Scientist: I'd like to learn what a good binder needs against this target, a GatB/YqeY domain-containing protein from a Chloroflexota bacterium. Here are the two sequences.
Target: MGLKEQLSIDLKDAMRNKDSVKRTLLRTLMAEVRNAEIDKKSELDDAGIIGVLSKQSQQRKDSAEAFREAGRQDLVDVELGKSR
Starting binder: SELEKEIKKKKKILRKKIKILEKMMDDVMDILDNGLKNIKKFSKEELYAFLISFASNIEIIANIEKELGKLMKILKILEEEEEKLKKKKKKKKK

The two are predicted to dock like this:
Amino acid sequence: MGLKEQLSIDLKDAMRNKDSVKRTLLRTLMAEVRNAEIDKKSELDDAGIIGVLSKQSQQRKDSAEAFREAGRQDLVDVELGKSR
Amino acid sequence: SELEKEIKKKKKILRKKIKILEKMMDDVMDILDNGLKNIKKFSKEELYAFLISFASNIEIIANIEKELGKLMKILKILEEEEEKLKKKKKKKKK
């Protein structure tokens, strides 16, 4: 049984058991898998699902780097004011 | 001068909060990276547990990013107000 099938079963179980936290997490993950399947125009196997996780991690790294760059620019502005 | 002191105090508090949130986000991302590096070694059960943990941690990161955005906007406004006050002071000195 593949990861996608296991996730789908557990989503149905979370809905049945009214586990709203687990339901939300699984629904979000399955939506990302579905979006990647639409872009690829085919179903994902386990390796494809791992690829979705890697892409999401990279997107968060890129976002974190953008925040650091904004903070570094602020620090540079303060240092220029101090050196006067 | 009293307004400038209040702005500097507020900026210091905001920078401290931003630093804490950035560290929290980095720590969570390190956990995800370490998991991804080891993912081929996971049993099926470990991989499933990691997927659930991954989804939870992605949500935590998204919430931290949202809060960082708010704090950075406030910091920028305070820096602009501080700059305006400095310009007014220079005009009065002339």
């Amino acid at each position: 049984m593949g990861l996608k099938e296991q996730l789908s079963i557990d989503l149905k179980d979370a809905m049945r058991n009214k586990d709203s936290v687990k339901r939300t997490l699984l629904r979000t993950l399955m939506a990302e898998v579905r979006n990647a399947e639409i872009d690829k125009k085919s179903e994902l196997d386990d390796a494809g699902i791992i690829g979705v996780l890697s892409k999401q991690s990279q997107q968060r790294k890129d976002s974190a780097e953008a925040f650091r760059e904004a903070g570094r620019q602020d620090l540079v502005d303060v240092e220029l004011g101090k050196s006067r | 001068s009293e307004l400038e002191k209040e702005i500097k105090k507020k900026k210091k508090i905001l920078r401290k909060k931003i630093k804490i949130l950035e560290k929290m986000m980095d720590d969570v991302m390190d956990i995800l990276d370490n998991g991804l590096k080891n993912i081929k070694k996971f049993s099926k059960e470990e991989l499933y547990a990691f997927l659930i943990s991954f989804a939870s941690n992605i949500e935590i990161i998204a919430n931290i990013e949202k809060e960082l955005g708010k704090l950075m906007k406030i910091l920028k406004i305070l820096e602009e107000e501080e700059e305006k006050l400095k310009k007014k002071k220079k005009k009065k000195k002339k």
How does the starting design sit?

Colleague: It's a 94-residue minibinder whose two long helices lie against the target's helices. In helix 2, binder residues L47, F50, L51 and F54 form a greasy strip over target residues L3, L7 and L53, while binder Y48 hydrogen-bonds to target D10. Charged pairs surround that strip: binder D26 with target R68, D33 with K61, and E65 with R60. Keep in mind that both the structures and the binding effects here come from a prediction model, not from measurement, and real binding may differ.

Scientist: Start with helix 1. Is it correct to say that the D33Y variant outperforms the parent sequence in binding the target?

Colleague: Incorrect; it is predicted to underperform by a wide margin. In the parent sequence, D33 hydrogen-bonds to target S57 and forms a salt bridge with target K61. Tyrosine has no negative charge to offer that lysine, which probably matters. The model finds no reliable placement for the variant, so its new contacts can't be read. D33 stays.

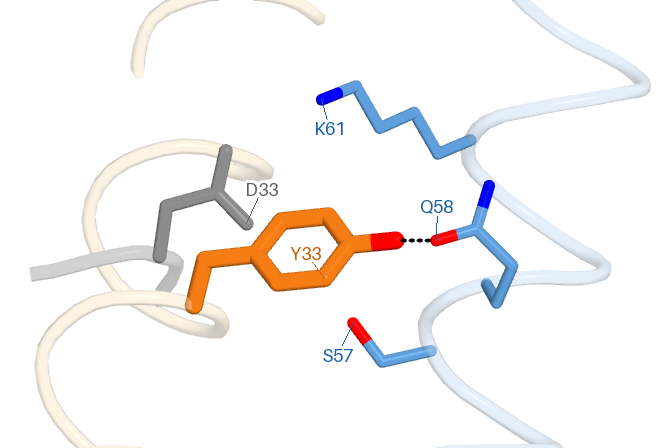
Close-up of D33Y, with the old side chain in gray, the new one in orange and target residues, including S57 and K61, in blue. Throughout, dashed lines are the polar contacts of just the one model drawn; the text goes by what most predictions agree on, which may be fewer bonds.

Scientist: Now helix 2, with two mutations together. Are L51M and F54L deleterious to binding of the target?

Colleague: Yes, deleterious, by prediction. L51 packs against target L3, L7 and L53, and F54 against L53, Q56 and S57. Both replacements are still greasy, but F54L removes an aromatic ring, which may cost contact area. The pose is too uncertain to show more, and the pair can't tell us which mutation does the harm. Neither is kept.

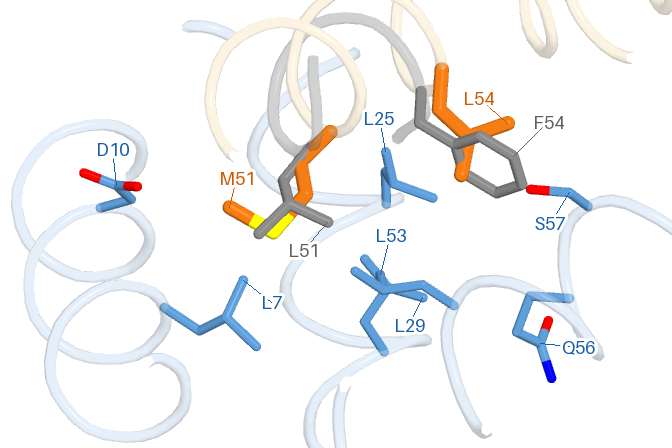
Close-up of L51M and F54L, with target residues including L7, L53 and Q56.

Scientist: Say whether Y48W raises predicted binding.

Colleague: It doesn't; the model expects it to lower binding. Y48 lies along target Q6, L7 and D10 and hydrogen-bonds to D10. Tryptophan is aromatic too, but it is bulkier and lacks the hydroxyl, so it may not suit this spot. That is only an inference, as the variant's pose is unclear. Y48 remains.

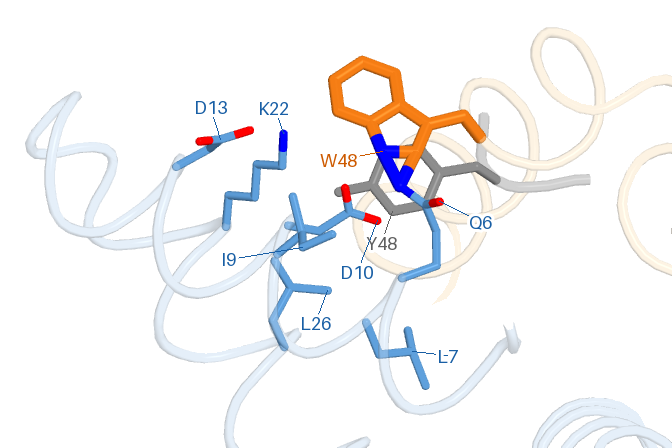
Close-up of Y48W, with target residues including Q6, L7 and D10.

Scientist: Is binding gained or reduced with L51Q and E65D together?

Colleague: Reduced, and the predicted drop is large. L51 sits among target leucines L3, L7 and L53, where a polar glutamine is likely a poor match. E65 packs on target R60 and F67, with a salt bridge to R60 and a hydrogen bond to S63; aspartate keeps the charge on a shorter arm. The model settles on no dependable pose, and the two effects can't be separated. Both positions stay as they were.

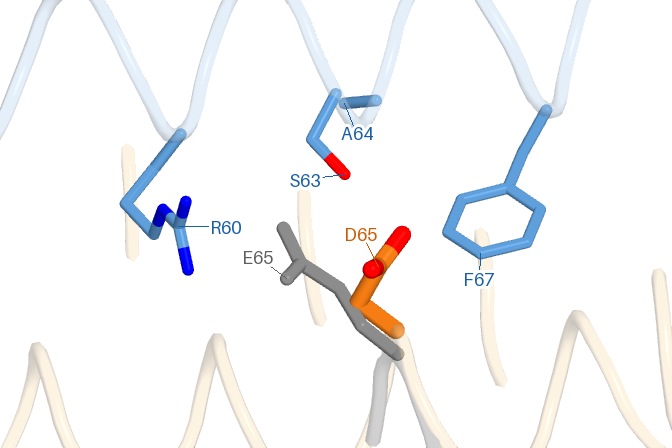
Close-up of E65D, laid onto the earlier design's pose, with target residues including R60, S63 and F67.

Scientist: Back to helix 1. Does E22L weaken binding?

Colleague: No, it's predicted to strengthen it. E22 makes only slight contact with target F67 and R68, whereas L22 packs on both and on A64. A greasy side chain probably suits F67 and A64 better than a charged one. A few helix 2 contacts drop out, including L51 with target L53, but the prediction still favors the variant. E22L joins the parent sequence.

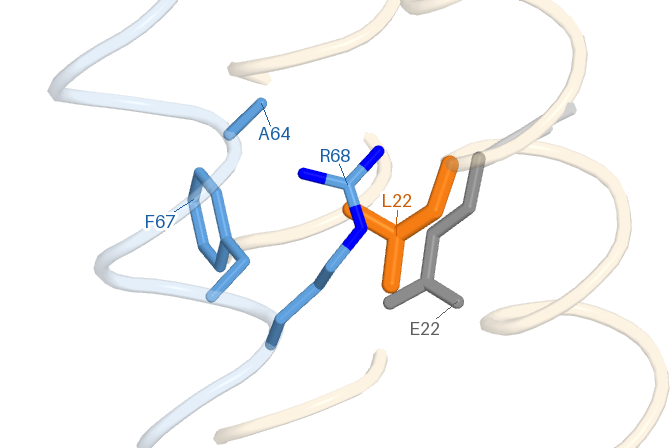
Close-up of E22L, with target residues A64, F67 and R68.

Scientist: With E22L in place, is this binder a worse binder after M29W than the parent sequence is?

Colleague: Yes, it's expected to bind far worse. M29 rests on target R60 and K61. Tryptophan is much larger and more rigid than methionine, so crowding is a plausible cause, though without a trustworthy pose it can't be confirmed. M29 is retained.

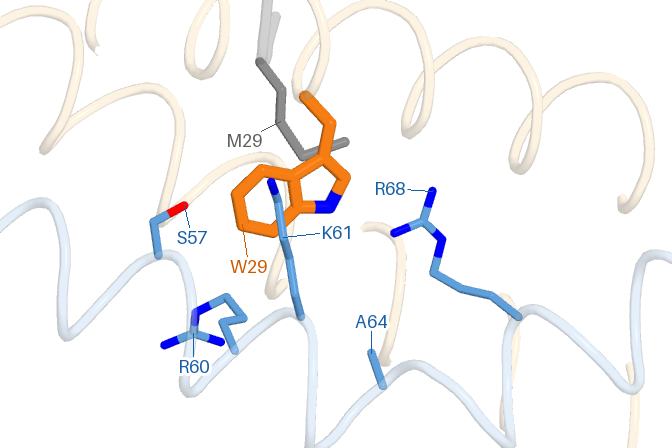
Close-up of M29W, with target residues including R60, K61 and A64.

Scientist: Is it correct to say that the R15W variant outperforms the parent sequence?

Colleague: Incorrect; it's predicted to underperform. Oddly, W15 touches more of the target, packing on G71 and D74, where R15 only grazes D74. But tryptophan gives up a positive charge beside an acidic residue, and that may outweigh the added contact. R15 stays.

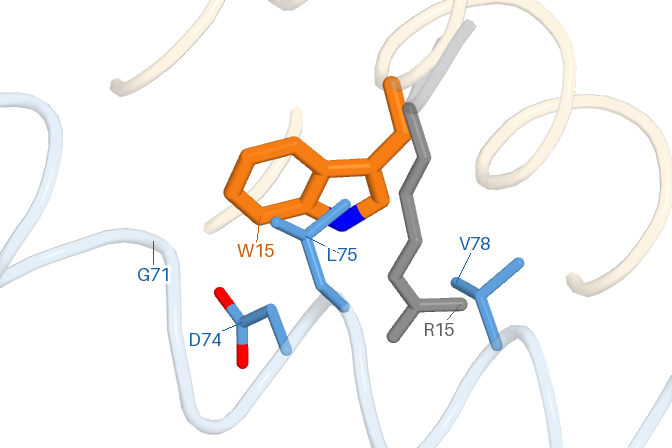
Close-up of R15W, with target residues including G71 and D74.

Scientist: Is L22Y, at the position just changed, deleterious to binding?

Colleague: Yes, the prediction has it as deleterious. Y22 gains a hydrogen bond to the backbone of target F67 and still packs on F67 and R68, but it loses L22's contact with A64. Nearby, binder M72 also lets go of F67. Perhaps the bulkier ring fits less well beside small A64; the contacts alone don't settle it. L22 is kept.

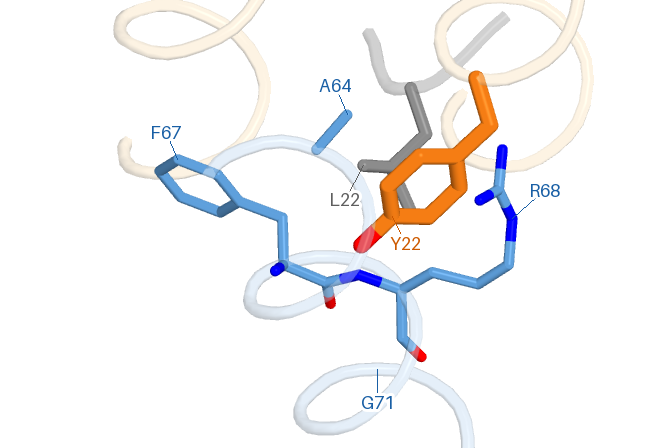
Close-up of L22Y, with target residues including A64, F67 and R68.

Scientist: Say whether I61L, in helix 2, raises binding.

Colleague: It doesn't; predicted binding is flat. Isoleucine and leucine both pack on target R60 here, and they're alike in size and greasiness. Small contact gains at neighboring I58 and E65 don't shift the result. The parent sequence keeps I61.

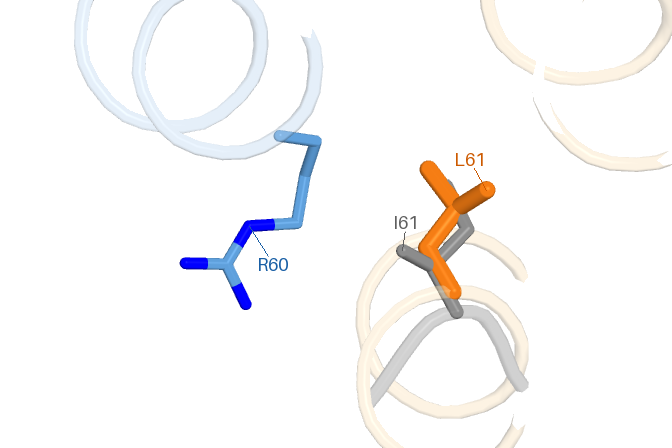
Close-up of I61L, with target residue R60.

Scientist: Is binding gained or reduced with I18F, one turn before L22?

Colleague: Gained, according to the model. I18 has no lasting contact with the target, while F18 packs on F67 and G71. The larger aromatic side chain likely reaches a surface that isoleucine leaves uncovered. L22 loses its contact with A64, yet the variant still comes out ahead. I18F is carried forward.

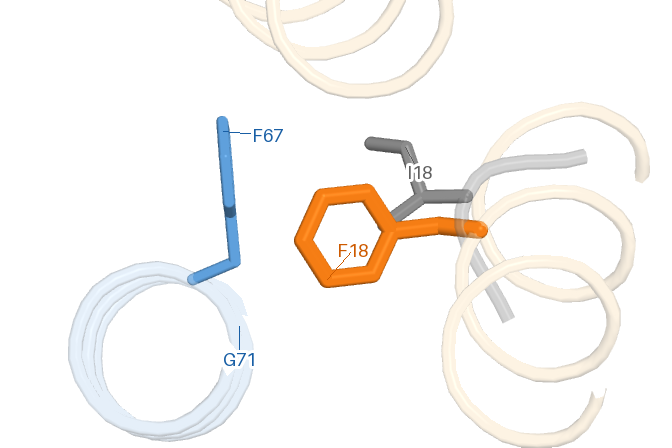
Close-up of I18F, with target residues F67 and G71.

Scientist: Does K91A, near the end of helix 2, weaken binding?

Colleague: No, predicted binding looks unaffected. Neither lysine nor alanine has a steady contact with the target, so losing the charge there appears to matter little. K91 stays.

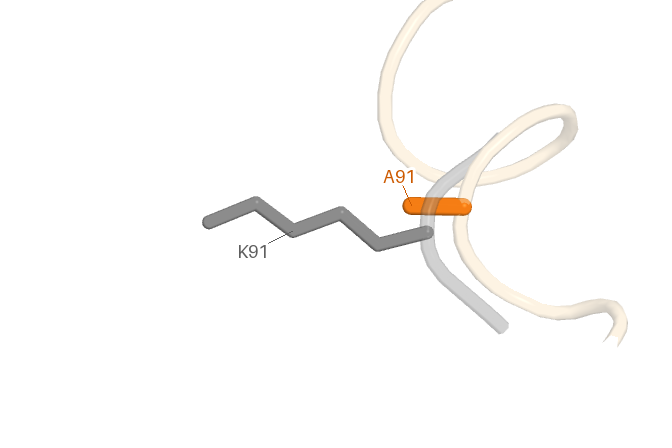
Close-up of K91A, with no target residue near enough to be drawn.

Scientist: Next, a pair: M25H in helix 1 and A62L in helix 2. Is this binder a worse binder with both than the parent sequence is?

Colleague: No, it's predicted to bind far better. M25 packs on target A64; H25 keeps that contact and adds R60. A62 has no steady contact, while L62 also packs on R60. Together they probably cover that arginine's long side chain more fully. Other contacts move as well: M29 trades A64 for S57, and L51 picks up L29. Since the mutations come together, the credit can't be divided. Both enter the parent sequence.

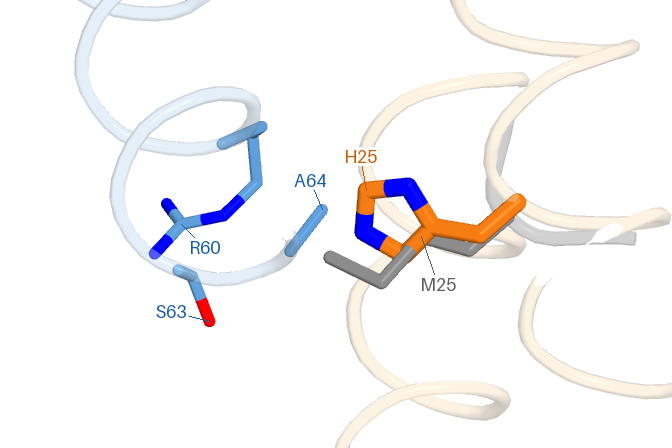
Close-up of M25H, with target residues R60, S63 and A64.

Scientist: Is it correct to say that the variant with K11R and E79S outperforms this new parent sequence?

Colleague: Incorrect; predicted performance is on par. R11 packs on target V78, which K11 only brushes, and S79 stays at the margin near D74 and V78. Swapping lysine for arginine keeps the positive charge, so a small effect isn't surprising. Neither mutation is adopted.

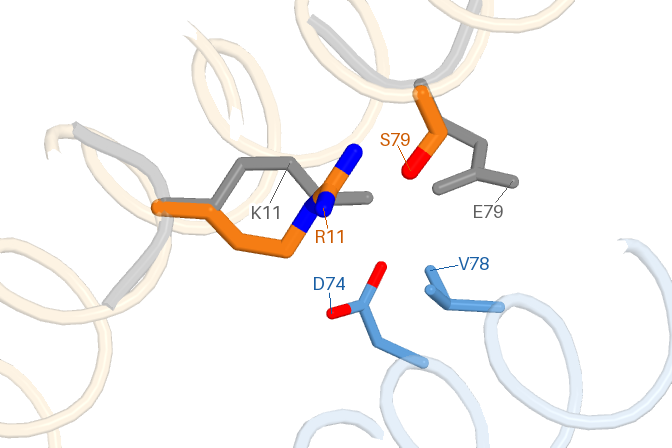
Close-up of E79S and K11R, with target residues D74 and V78.

Scientist: Is K11R deleterious when paired with E82Q instead?

Colleague: No, the pair is predicted to be neutral. This time R11 forms a salt bridge with target D74, while position 82 lacks a steady contact before and after. Binder E79 also comes near target D77, another acid, which may offset some of the benefit. K11 and E82 remain.

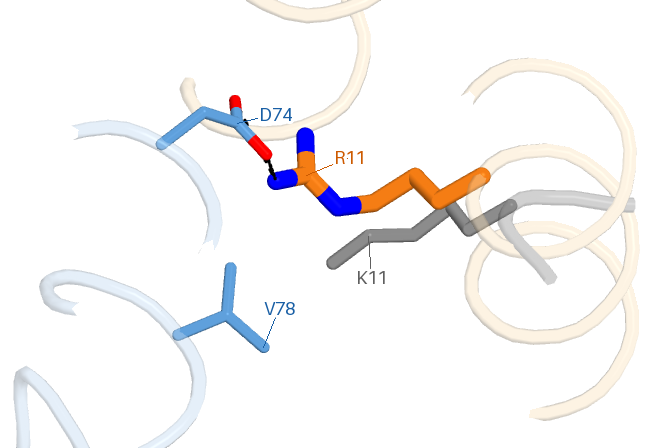
Close-up of K11R, with target residues D74 and V78.

Scientist: Say whether M72L raises binding.

Colleague: It doesn't; the model calls it level. M72 packs on target A70, and L72 does too while adding F67. One greasy side chain replaces another of similar size, so the change is mild. M72 stays.

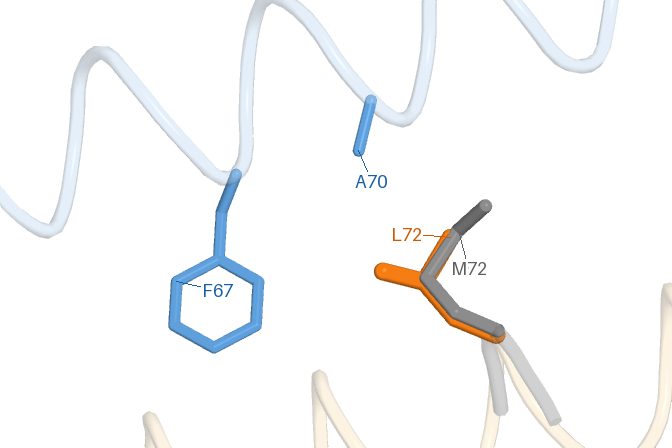
Close-up of M72L, with target residues F67 and A70.

Scientist: Is binding gained or reduced with K8R?

Colleague: Neither; it's predicted to be unchanged. Lysine and arginine carry the same charge, and neither holds a steady contact with the target here. K8 is kept.

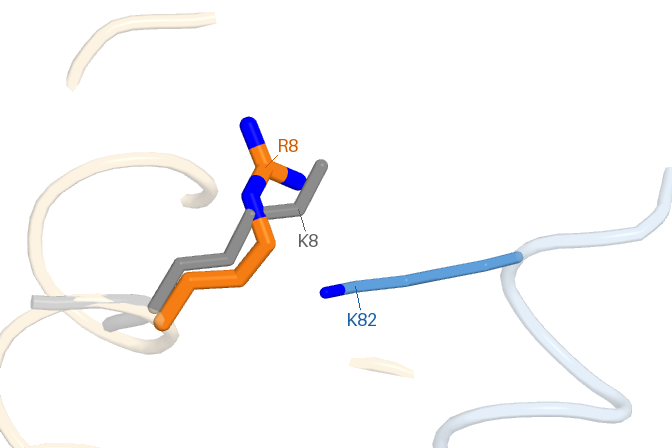
Close-up of K8R, with target residue K82.

Scientist: Last one: does L32Q, in helix 1, weaken binding?

Colleague: No, predicted binding holds steady. Neither side chain has a steady contact with the target, so even a switch from greasy to polar makes little difference. L32 stays.

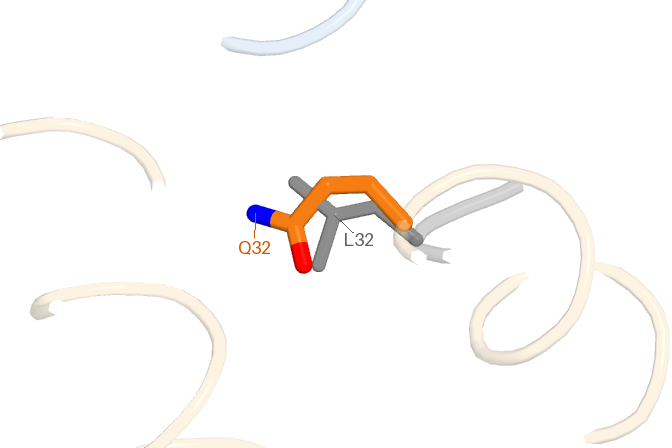
Close-up of L32Q, with no target residue near enough to be drawn.

Scientist: So which design ends up on top?

Colleague: The parent sequence as it now stands, with E22L, I18F, M25H and A62L. It's predicted to bind far better than the starting design, and the model is confident of its interface.
Final binder: SELEKEIKKKKKILRKKFKILLKMHDDVMDILDNGLKNIKKFSKEELYAFLISFASNIEIILNIEKELGKLMKILKILEEEEEKLKKKKKKKKK

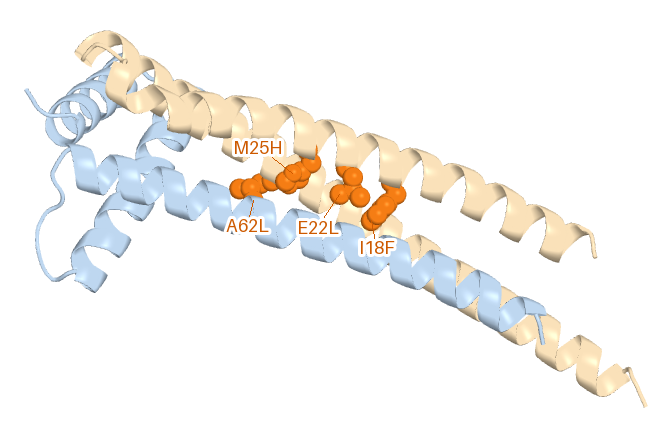
The whole final complex, with the target in pale blue, the binder in pale orange and the side chains that differ from the start as orange spheres.

Scientist: What does this target want from a binder, then?

Colleague: The predictions favor three things. First, a greasy helix 2 strip, with L47, F50, L51 and F54 facing target L3, L7 and L53, and Y48 reaching D10. Tryptophan at 48 is disfavored, and so are both combinations that alter L51, though neither isolates that position.

Second, greasy cover on helix 1 around target F67: leucine at 22, rather than glutamate or tyrosine, and phenylalanine at 18. Close by, H25 and L62 both lie against R60, but they're only supported as a pair. M29 should not become tryptophan.

Third, charges that answer the target's own. Acids suit its basic patch: D33 for K61, D26 for R68 and E65 for R60, although only D33 is tested alone. Near acidic D74, arginine at 15 is preferred to tryptophan. Mutations at positions without steady contact, such as 8, 32 and 91, change little, but I18F shows that such a position can still pay off when the new side chain reaches the target.